# Designing an antibody Fv against a Sphingobacterium DUF4286 protein

The target was a DUF4286 family protein from Sphingobacterium. Its site combined hydrophobic strand residues with loops rich in glutamate.

Target sequence: MFLYNVSIIMEDTAHDSLLSWIKGHIQRHEAHDIKLLKMLDTPHEGQTYCLQVLVSNQDEIVKFQQEVLQEIQTLLGAEYAEKAFIFDSTMQYIDQV

Starting Fv: VH: QVQLVQSGAEVKKPGSSVKVSCKASGGTIRNDPVSWVRQAPGQGLEWMGWIIPIYGTSNYAQKFQGRVIITADESSNTAYMELNSLKSEDTAVYYCAKGEPTESGGGFPDFNPLLEIWGQGTMVTVSS VL: DIVLTQTPLSLPVSLGDQASISCRSSQSEVGSNGDSRFHWYLQKPGQSPKLLIYKASDRASGVPDRFSGSGSGTDFTLKISRVEAEDLGVYFCSQRRGFFFYTFGAGTKLELK

Predicted starting complex, target first:
Amino acid sequence: MFLYNVSIIMEDTAHDSLLSWIKGHIQRHEAHDIKLLKMLDTPHEGQTYCLQVLVSNQDEIVKFQQEVLQEIQTLLGAEYAEKAFIFDSTMQYIDQV
Amino acid sequence: QVQLVQSGAEVKKPGSSVKVSCKASGGTIRNDPVSWVRQAPGQGLEWMGWIIPIYGTSNYAQKFQGRVIITADESSNTAYMELNSLKSEDTAVYYCAKGEPTESGGGFPDFNPLLEIWGQGTMVTVSS
Amino acid sequence: DIVLTQTPLSLPVSLGDQASISCRSSQSEVGSNGDSRFHWYLQKPGQSPKLLIYKASDRASGVPDRFSGSGSGTDFTLKISRVEAEDLGVYFCSQRRGFFFYTFGAGTKLELK
Repeated sequence: MFLYNVSIIMEDTAHDSLLSWIKGHIQRHEAHDIKLLKMLDTPHEGQTYCLQVLVSNQDEIVKFQQEVLQEIQTLLGAEYAEKAFIFDSTMQYIDQV
Repeated sequence: QVQLVQSGAEVKKPGSSVKVSCKASGGTIRNDPVSWVRQAPGQGLEWMGWIIPIYGTSNYAQKFQGRVIITADESSNTAYMELNSLKSEDTAVYYCAKGEPTESGGGFPDFNPLLEIWGQGTMVTVSS
Repeated sequence: DIVLTQTPLSLPVSLGDQASISCRSSQSEVGSNGDSRFHWYLQKPGQSPKLLIYKASDRASGVPDRFSGSGSGTDFTLKISRVEAEDLGVYFCSQRRGFFFYTFGAGTKLELK
């Protein structure tokens, strides 16, 4: 089982408009069960929010990217190119001892 | 200490493409933004775009949208800038640049927005 | 888009002179922590640019204290109290917009009379 994470870093001046859009976007995609988290105590400028989904395989990641992430990337390029950027990471759950 | 070493000079014809490499030594670039900046002969500096290698996140100056592709290969510790549909006005020295590595407190990777470390430059000449 | 206007474009000096270079930005840029996004670079002949002053007034590592930066908002100044031969070259002002978008001034060539 994997956690697919998308971090969105945004300038303070973009924060309210972009976060509001992200919340609406998550609601339009409720079937993905997306968790929205805010990173606390980051060492960099701006604010960081994370979209996280539990996935079983690469095909589920690709589906999430096509259905959810692509529209976010399009918005950032069109309206937030200098004020926000994203990156992603995939983490594997490790069996506890 | 991190150093950036770029590929050698190139002579290109109009309409062709160029791909310039920027290899880091003395440290990894995987978590650091790498920017590309060019300088036409006798002119000032012009920022082209950036990438964070580990995440593949990139952004380009509007002037270069559709013509520039900035990529990275973290396993070879190398960033690349490809400029397509070359014109004579693209004749310039192309630099890669980045900030000194940051030390994160244990969260997601940090980033340094300064341009402190510069490659030696790559002259690209576009002539018929 | 930010436009940086440097003055003068050429500054002839004698060694030991004071030198002053101005840069005006079309737009103020300050980080969320209050830090200026304004910087100065020196490019010596045949070399890559090197960071000289960051955050408007902080000297980069190894930069002598004869270099000082000042200014806020849209007006910035670089001063050299006593010009030495190693200070000759082209000085660029720069301002960061957003996370990694950089704008540079046209440069000021510091050269011997």

All structures and binding effects here were computed, not measured. HC and LC mark the binder's heavy and light chains, and unprefixed residues belong to the target. Numbering is sequential along each chain.

At the start, HC I52, HC F111 and LC F100 gathered around F85, while LC F99 lay against I9, M10, F85 and their neighbours. Arginines met the acidic loops: LC R37 paired with E11 and E45, LC R96 with E45, and LC R97 with E82.

## HC Y55F and LC R97S

The predicted effect of HC Y55F with LC R97S was that binding got neither stronger nor weaker. Without its hydroxyl, the CDR-H2 ring moved from F87 to L69, Q73 and I86, while the serine in CDR-L3 gave up the salt bridge to E82. A gain may have offset a loss, or both may have mattered little. The starting Fv remained the best design so far.

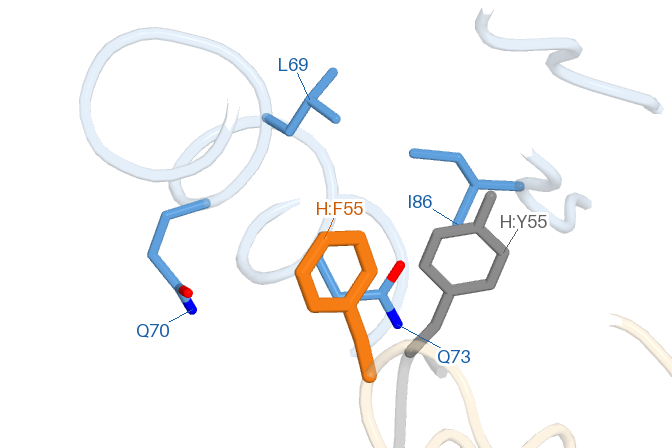
HC Y55F near L69, Q73 and I86, with the old binder laid onto the new pose (old side chain gray, new one orange, target residues blue). In every panel, a dashed line is a polar contact in that particular model; the text counts only contacts that most of the models share.

## LC R96Y and LC R97N

Introducing LC R96Y and LC R97N into the starting Fv lowered its predicted affinity. These CDR-L3 arginines had formed salt bridges with E45 and E82. The variant could not be placed reliably, so its contacts were unknown, but removing both charges beside acidic loops was a plausible cost.

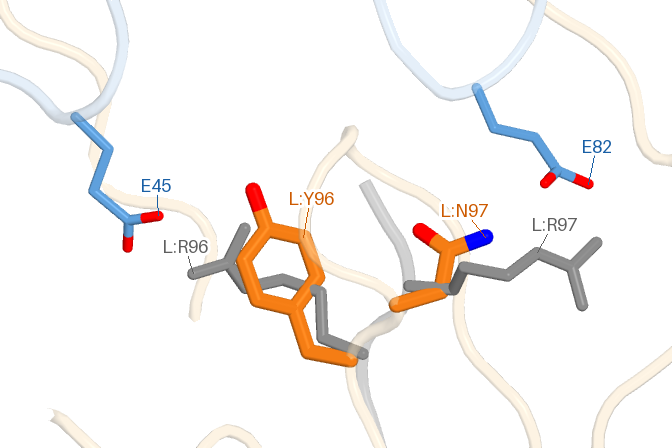
LC R96Y and LC R97N with E45 and E82, the variant laid onto the earlier design's pose.

## HC Y55F and HC D110A

HC Y55F and HC D110A made the Fv bind better in the model. HC F55 kept the tyrosine's contact with F87 and added L69, Q73, I86 and D88. In CDR-H3, HC A110 rested against P43 as the aspartate had. Elsewhere, HC S104 reached M39 and LC F100 reached E82, although LC F99 lost its backbone hydrogen bond to E82.

Broader ring packing and less negative charge near an acidic target could both have helped, but neither substitution was tested alone. Both were carried forward in the new best design so far.

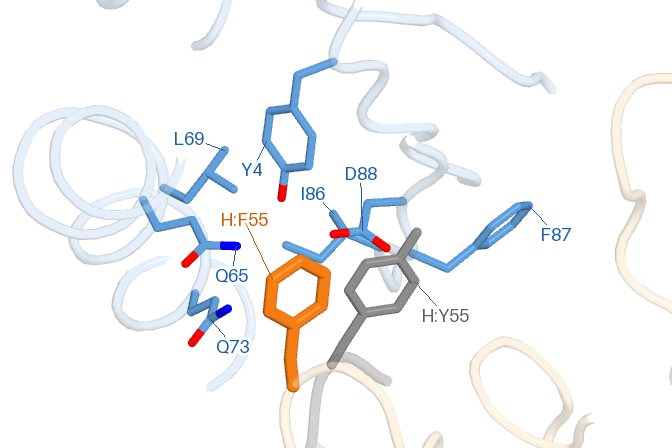
HC Y55F with L69, Q73, I86, F87 and D88, the old binder laid onto the new pose.

## HC G105I, LC G98T and LC F99L

Together, HC G105I, LC G98T and LC F99L were predicted to be unfavorable for binding. HC G105 had grazed D41, and the isoleucine found no lasting partner. LC T98 turned a marginal contact with E82 into packing and a hydrogen bond to its backbone.

LC L99 kept E11, E45 and F85 and gained a backbone hydrogen bond to E11, but lost I9, M10, G46 and K83. Leucine may have filled this space less well than the ring. None of the substitutions was kept.

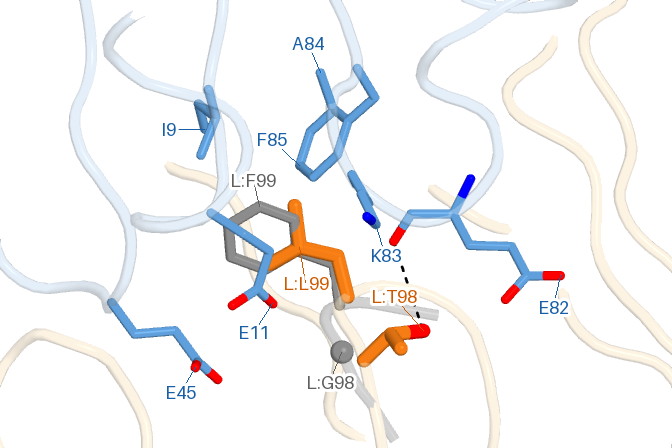
LC F99L and LC G98T among I9, E11, E45, E82 and F85.

## LC R37F and LC G98S

After LC R37F and LC G98S, the computed affinity was lower. LC R37 in CDR-L1 had bridged E11 and E45, whereas LC G98 had only brushed E11 and E82. No dependable structure emerged, but phenylalanine cannot pair with carboxylates as arginine does, which may explain the drop.

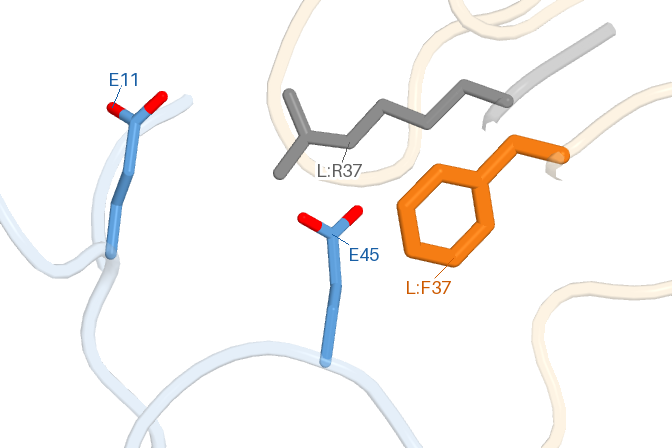
LC R37F beside E11 and E45.

## HC F55Y and LC F99E

With HC F55Y and LC F99E, the binder was predicted to grip the target far worse. The first restored the starting tyrosine near I86 and F87. The second put a negative charge where a ring had lain against I9, M10 and F85, close to E11 and E45. The new arrangement was uncertain, but lost packing and charge repulsion were reasonable suspects.

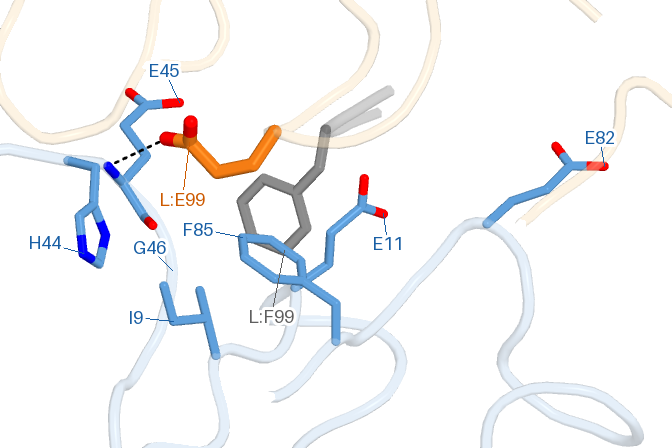
LC F99E with I9, E11, E45, E82 and F85.

## HC E103G and LC G31R

HC E103G with LC G31R was predicted to weaken binding. The original residues had only skimmed P43 and E45, respectively, and the variant had no trustworthy pose, so contacts did not explain the result. Making the binder more positive was evidently not enough.

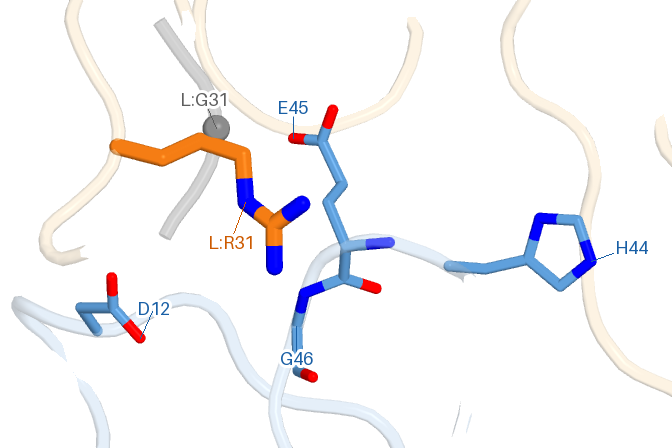
LC G31R near D12, H44, E45 and G46.

## HC F111R and LC G98R

Introducing HC F111R and LC G98R sharply lowered the predicted affinity. HC F111 had leaned on F85 and made a backbone hydrogen bond to H44, while LC G98 had sat at the edge of E11 and E82. The model did not settle on a complex. Arginine may have been a poor partner for F85, too bulky for the glycine's place, or both.

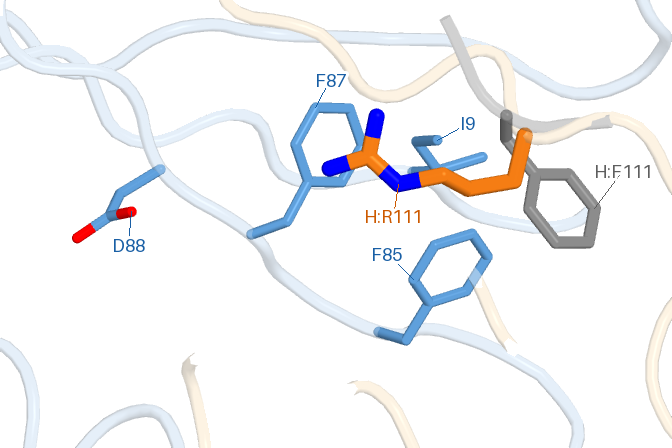
HC F111R with I9, F85, F87 and D88, the variant laid onto the earlier design's pose.

## HC N31Y, HC P109F and LC F100V

HC N31Y, HC P109F and LC F100V made the Fv bind far worse in the model. HC N31 in CDR-H1 had touched F87 and hydrogen-bonded to the D88 backbone, HC P109 had grazed F87, and LC F100 had covered E82, A84 and F85. With no reliable new pose, crowding near F87, an altered CDR-H3 shape and reduced cover of F85 all remained possible causes.

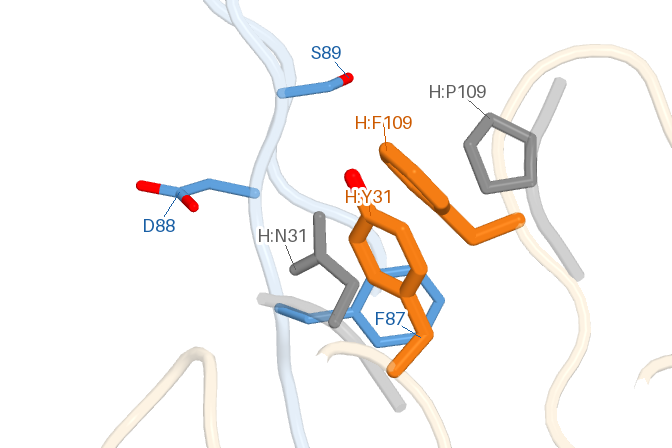
HC P109F and HC N31Y beside F87, D88 and S89.

## HC F55K and LC F99K

HC F55K with LC F99K was predicted to be highly unfavorable. The HC ring had lain along L69, I86 and F87, and the LC ring along I9, M10 and F85. Where the lysines went was unclear. Designs with either charge at LC position 99 had now fared badly, suggesting a need for hydrophobic packing, although both also changed HC position 55.

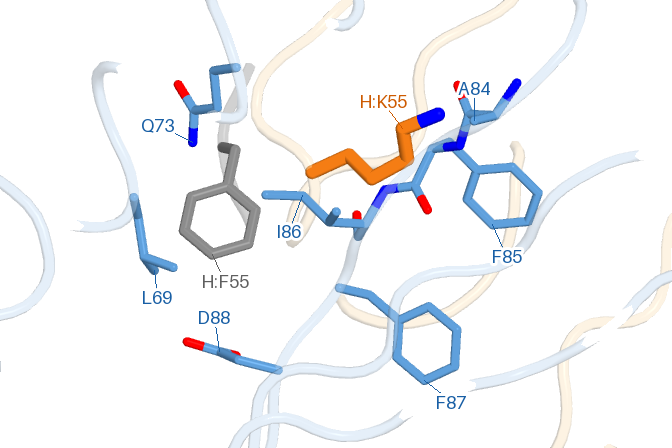
HC F55K with L69, Q73, I86 and F87, the variant laid onto the earlier design's pose.

## HC I52F and LC F99I

After HC I52F and LC F99I, the expected affinity was much lower. Both original residues had contacted F85, and their replacements could not be located with confidence. Since both stayed hydrophobic, shape probably mattered: a ring might have crowded CDR-H2, or branched isoleucine might have fitted poorly where flat LC F99 had been.

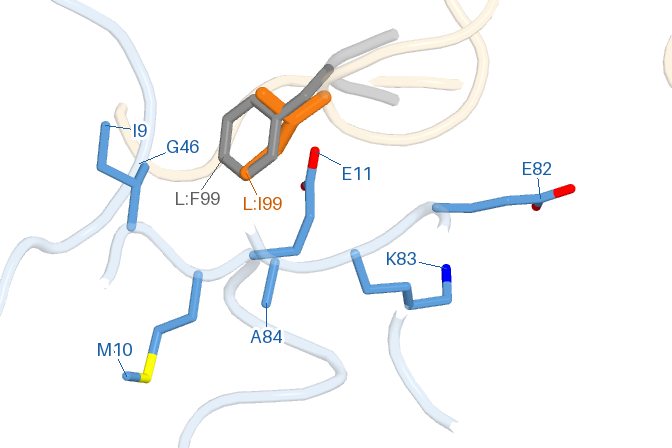
LC F99I among I9, M10, E11, K83 and A84.

## LC S32G and LC R96Y

With LC S32G and LC R96Y, the modelled grip was about the same. LC S32 had contacted D12 and hydrogen-bonded to the G46 backbone, whereas glycine only brushed D12 and E45. LC Y96 lost the salt bridge to E45 without finding another partner.

The pose shifted, bringing HC F108 against H44 and F87 and HC F111 against H44, while HC R30 and HC N31 let go of D88 and F87. The new packing may have compensated for the losses. The best design so far stayed unchanged.

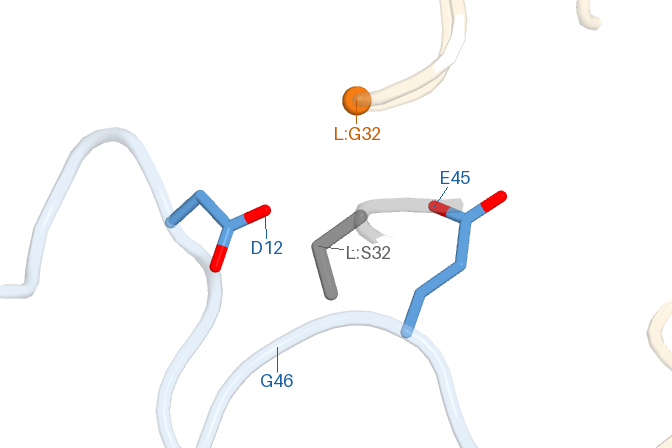
LC S32G near D12, E45 and G46.

## HC R30N and HC N112L

HC R30N with HC N112L was predicted to weaken binding greatly. HC R30 had formed a salt bridge with D88, and HC N112 had rested on H44. No clear pose was obtained, so the lost charge could not be separated from the swap of a polar CDR-H3 residue for leucine.

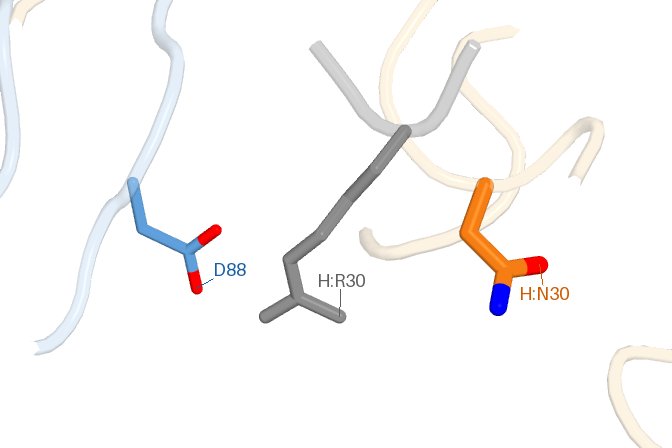
HC R30N beside D88.

## LC R37S and LC G98V

Introducing LC R37S and LC G98V greatly lowered the computed affinity. Serine could not replace the salt bridges to E11 and E45, and valine may have strained CDR-L3 near E82, though the new geometry was unresolved. Every design that changed LC R37 or LC G98 had lost ground, but none changed either alone.

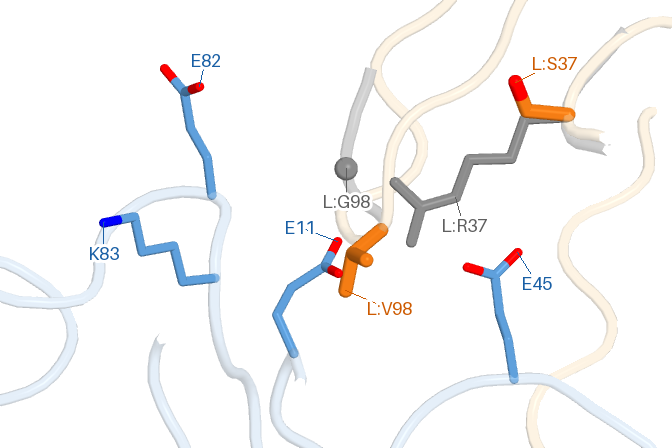
LC G98V and LC R37S with E11, E45, E82 and K83, the variant laid onto the earlier design's pose.

## HC F108I and LC G31A

HC F108I and LC G31A made the Fv bind better in the prediction. In CDR-H3, isoleucine kept the ring's contact with M39 and exchanged M91 for N5. LC A31 packed against E45, which glycine had scarcely reached, and HC T102 picked up P43. A methyl group may have suited a space where arginine had not, or isoleucine may have fitted better beside M39. Both substitutions joined the best design so far.

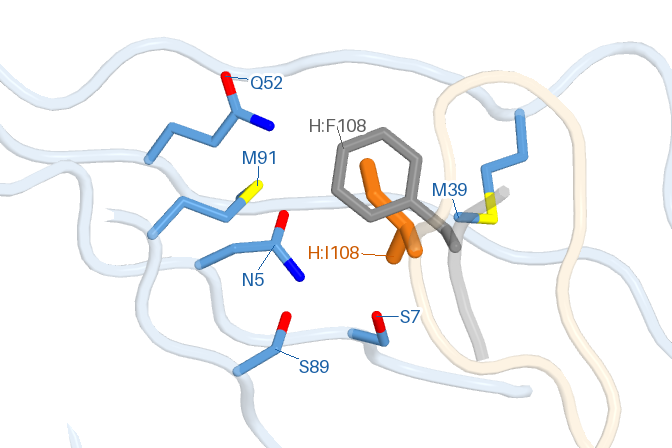
HC F108I with N5, M39 and M91.

## HC T57V, HC G107F and LC R97L

HC T57V, HC G107F and LC R97L were predicted to be strongly favorable as a set. Neither HC position had held a steady contact in the best design so far, but now HC V57 met F85 and HC F107 met M39. LC L97 replaced the salt bridge to E82 with packing against that residue.

The pose shifted, and HC I108 gained I9, T42 and H44, while HC R30 and HC N31 released D88 and F87. Wider hydrophobic burial probably outweighed the lost polar contacts, though no single substitution could take the credit. All three were kept.

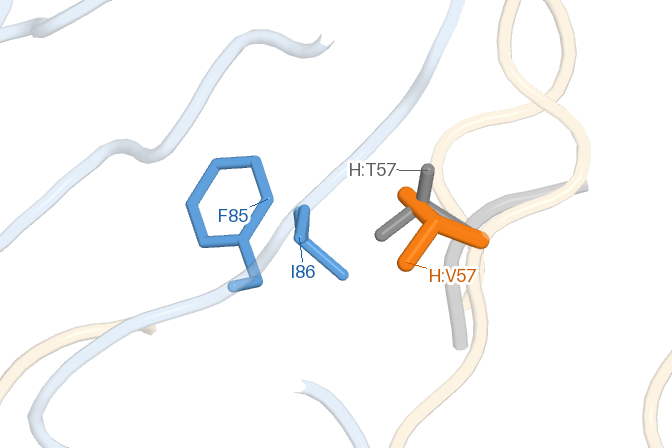
HC T57V with F85 and I86, the old binder laid onto the new pose.

## The final design and what the target wants

The best design overall carried HC Y55F, T57V, G107F, F108I and D110A, plus LC G31A and R97L. It was predicted to bind far better than the start, with a confidently modelled interface.

Final Fv: VH: QVQLVQSGAEVKKPGSSVKVSCKASGGTIRNDPVSWVRQAPGQGLEWMGWIIPIFGVSNYAQKFQGRVIITADESSNTAYMELNSLKSEDTAVYYCAKGEPTESGGFIPAFNPLLEIWGQGTMVTVSS VL: DIVLTQTPLSLPVSLGDQASISCRSSQSEVASNGDSRFHWYLQKPGQSPKLLIYKASDRASGVPDRFSGSGSGTDFTLKISRVEAEDLGVYFCSQRLGFFFYTFGAGTKLELK

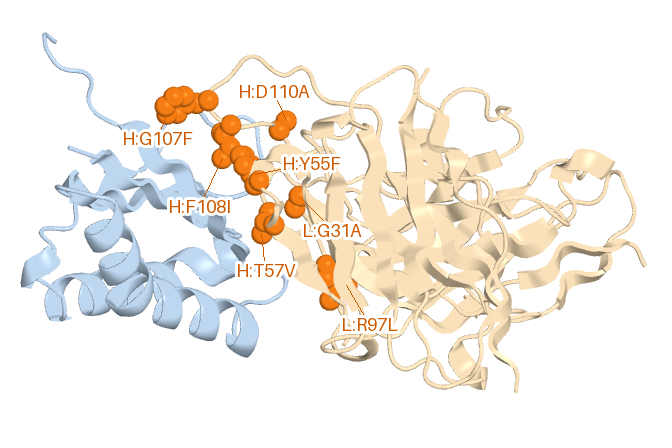
The whole final complex, with the target pale blue, the binder pale orange and side chains that differ from the start as orange spheres.

The predictions favored hydrophobic cover of the target's strands. F85 was central, surrounded by HC W50, I52, V57 and F111 and by LC F99 and F100. LC F99 also reached I9 and M10, and every design replacing that ring did worse, always alongside other substitutions. HC F55 covered F87, aromatic HC F107 and aliphatic HC I108 met M39, and small, neutral HC A110 sat on P43.

At the acidic loops, the predictions favored keeping arginine at LC position 37 for E11 and E45, with small residues at LC positions 31 and 98. The salt bridges from LC R96 and LC R97 each appeared dispensable in some settings. The choices to avoid were removing both of those arginines together, putting charged or smaller side chains in place of the rings around F85, and adding positive charge merely because the target is acidic.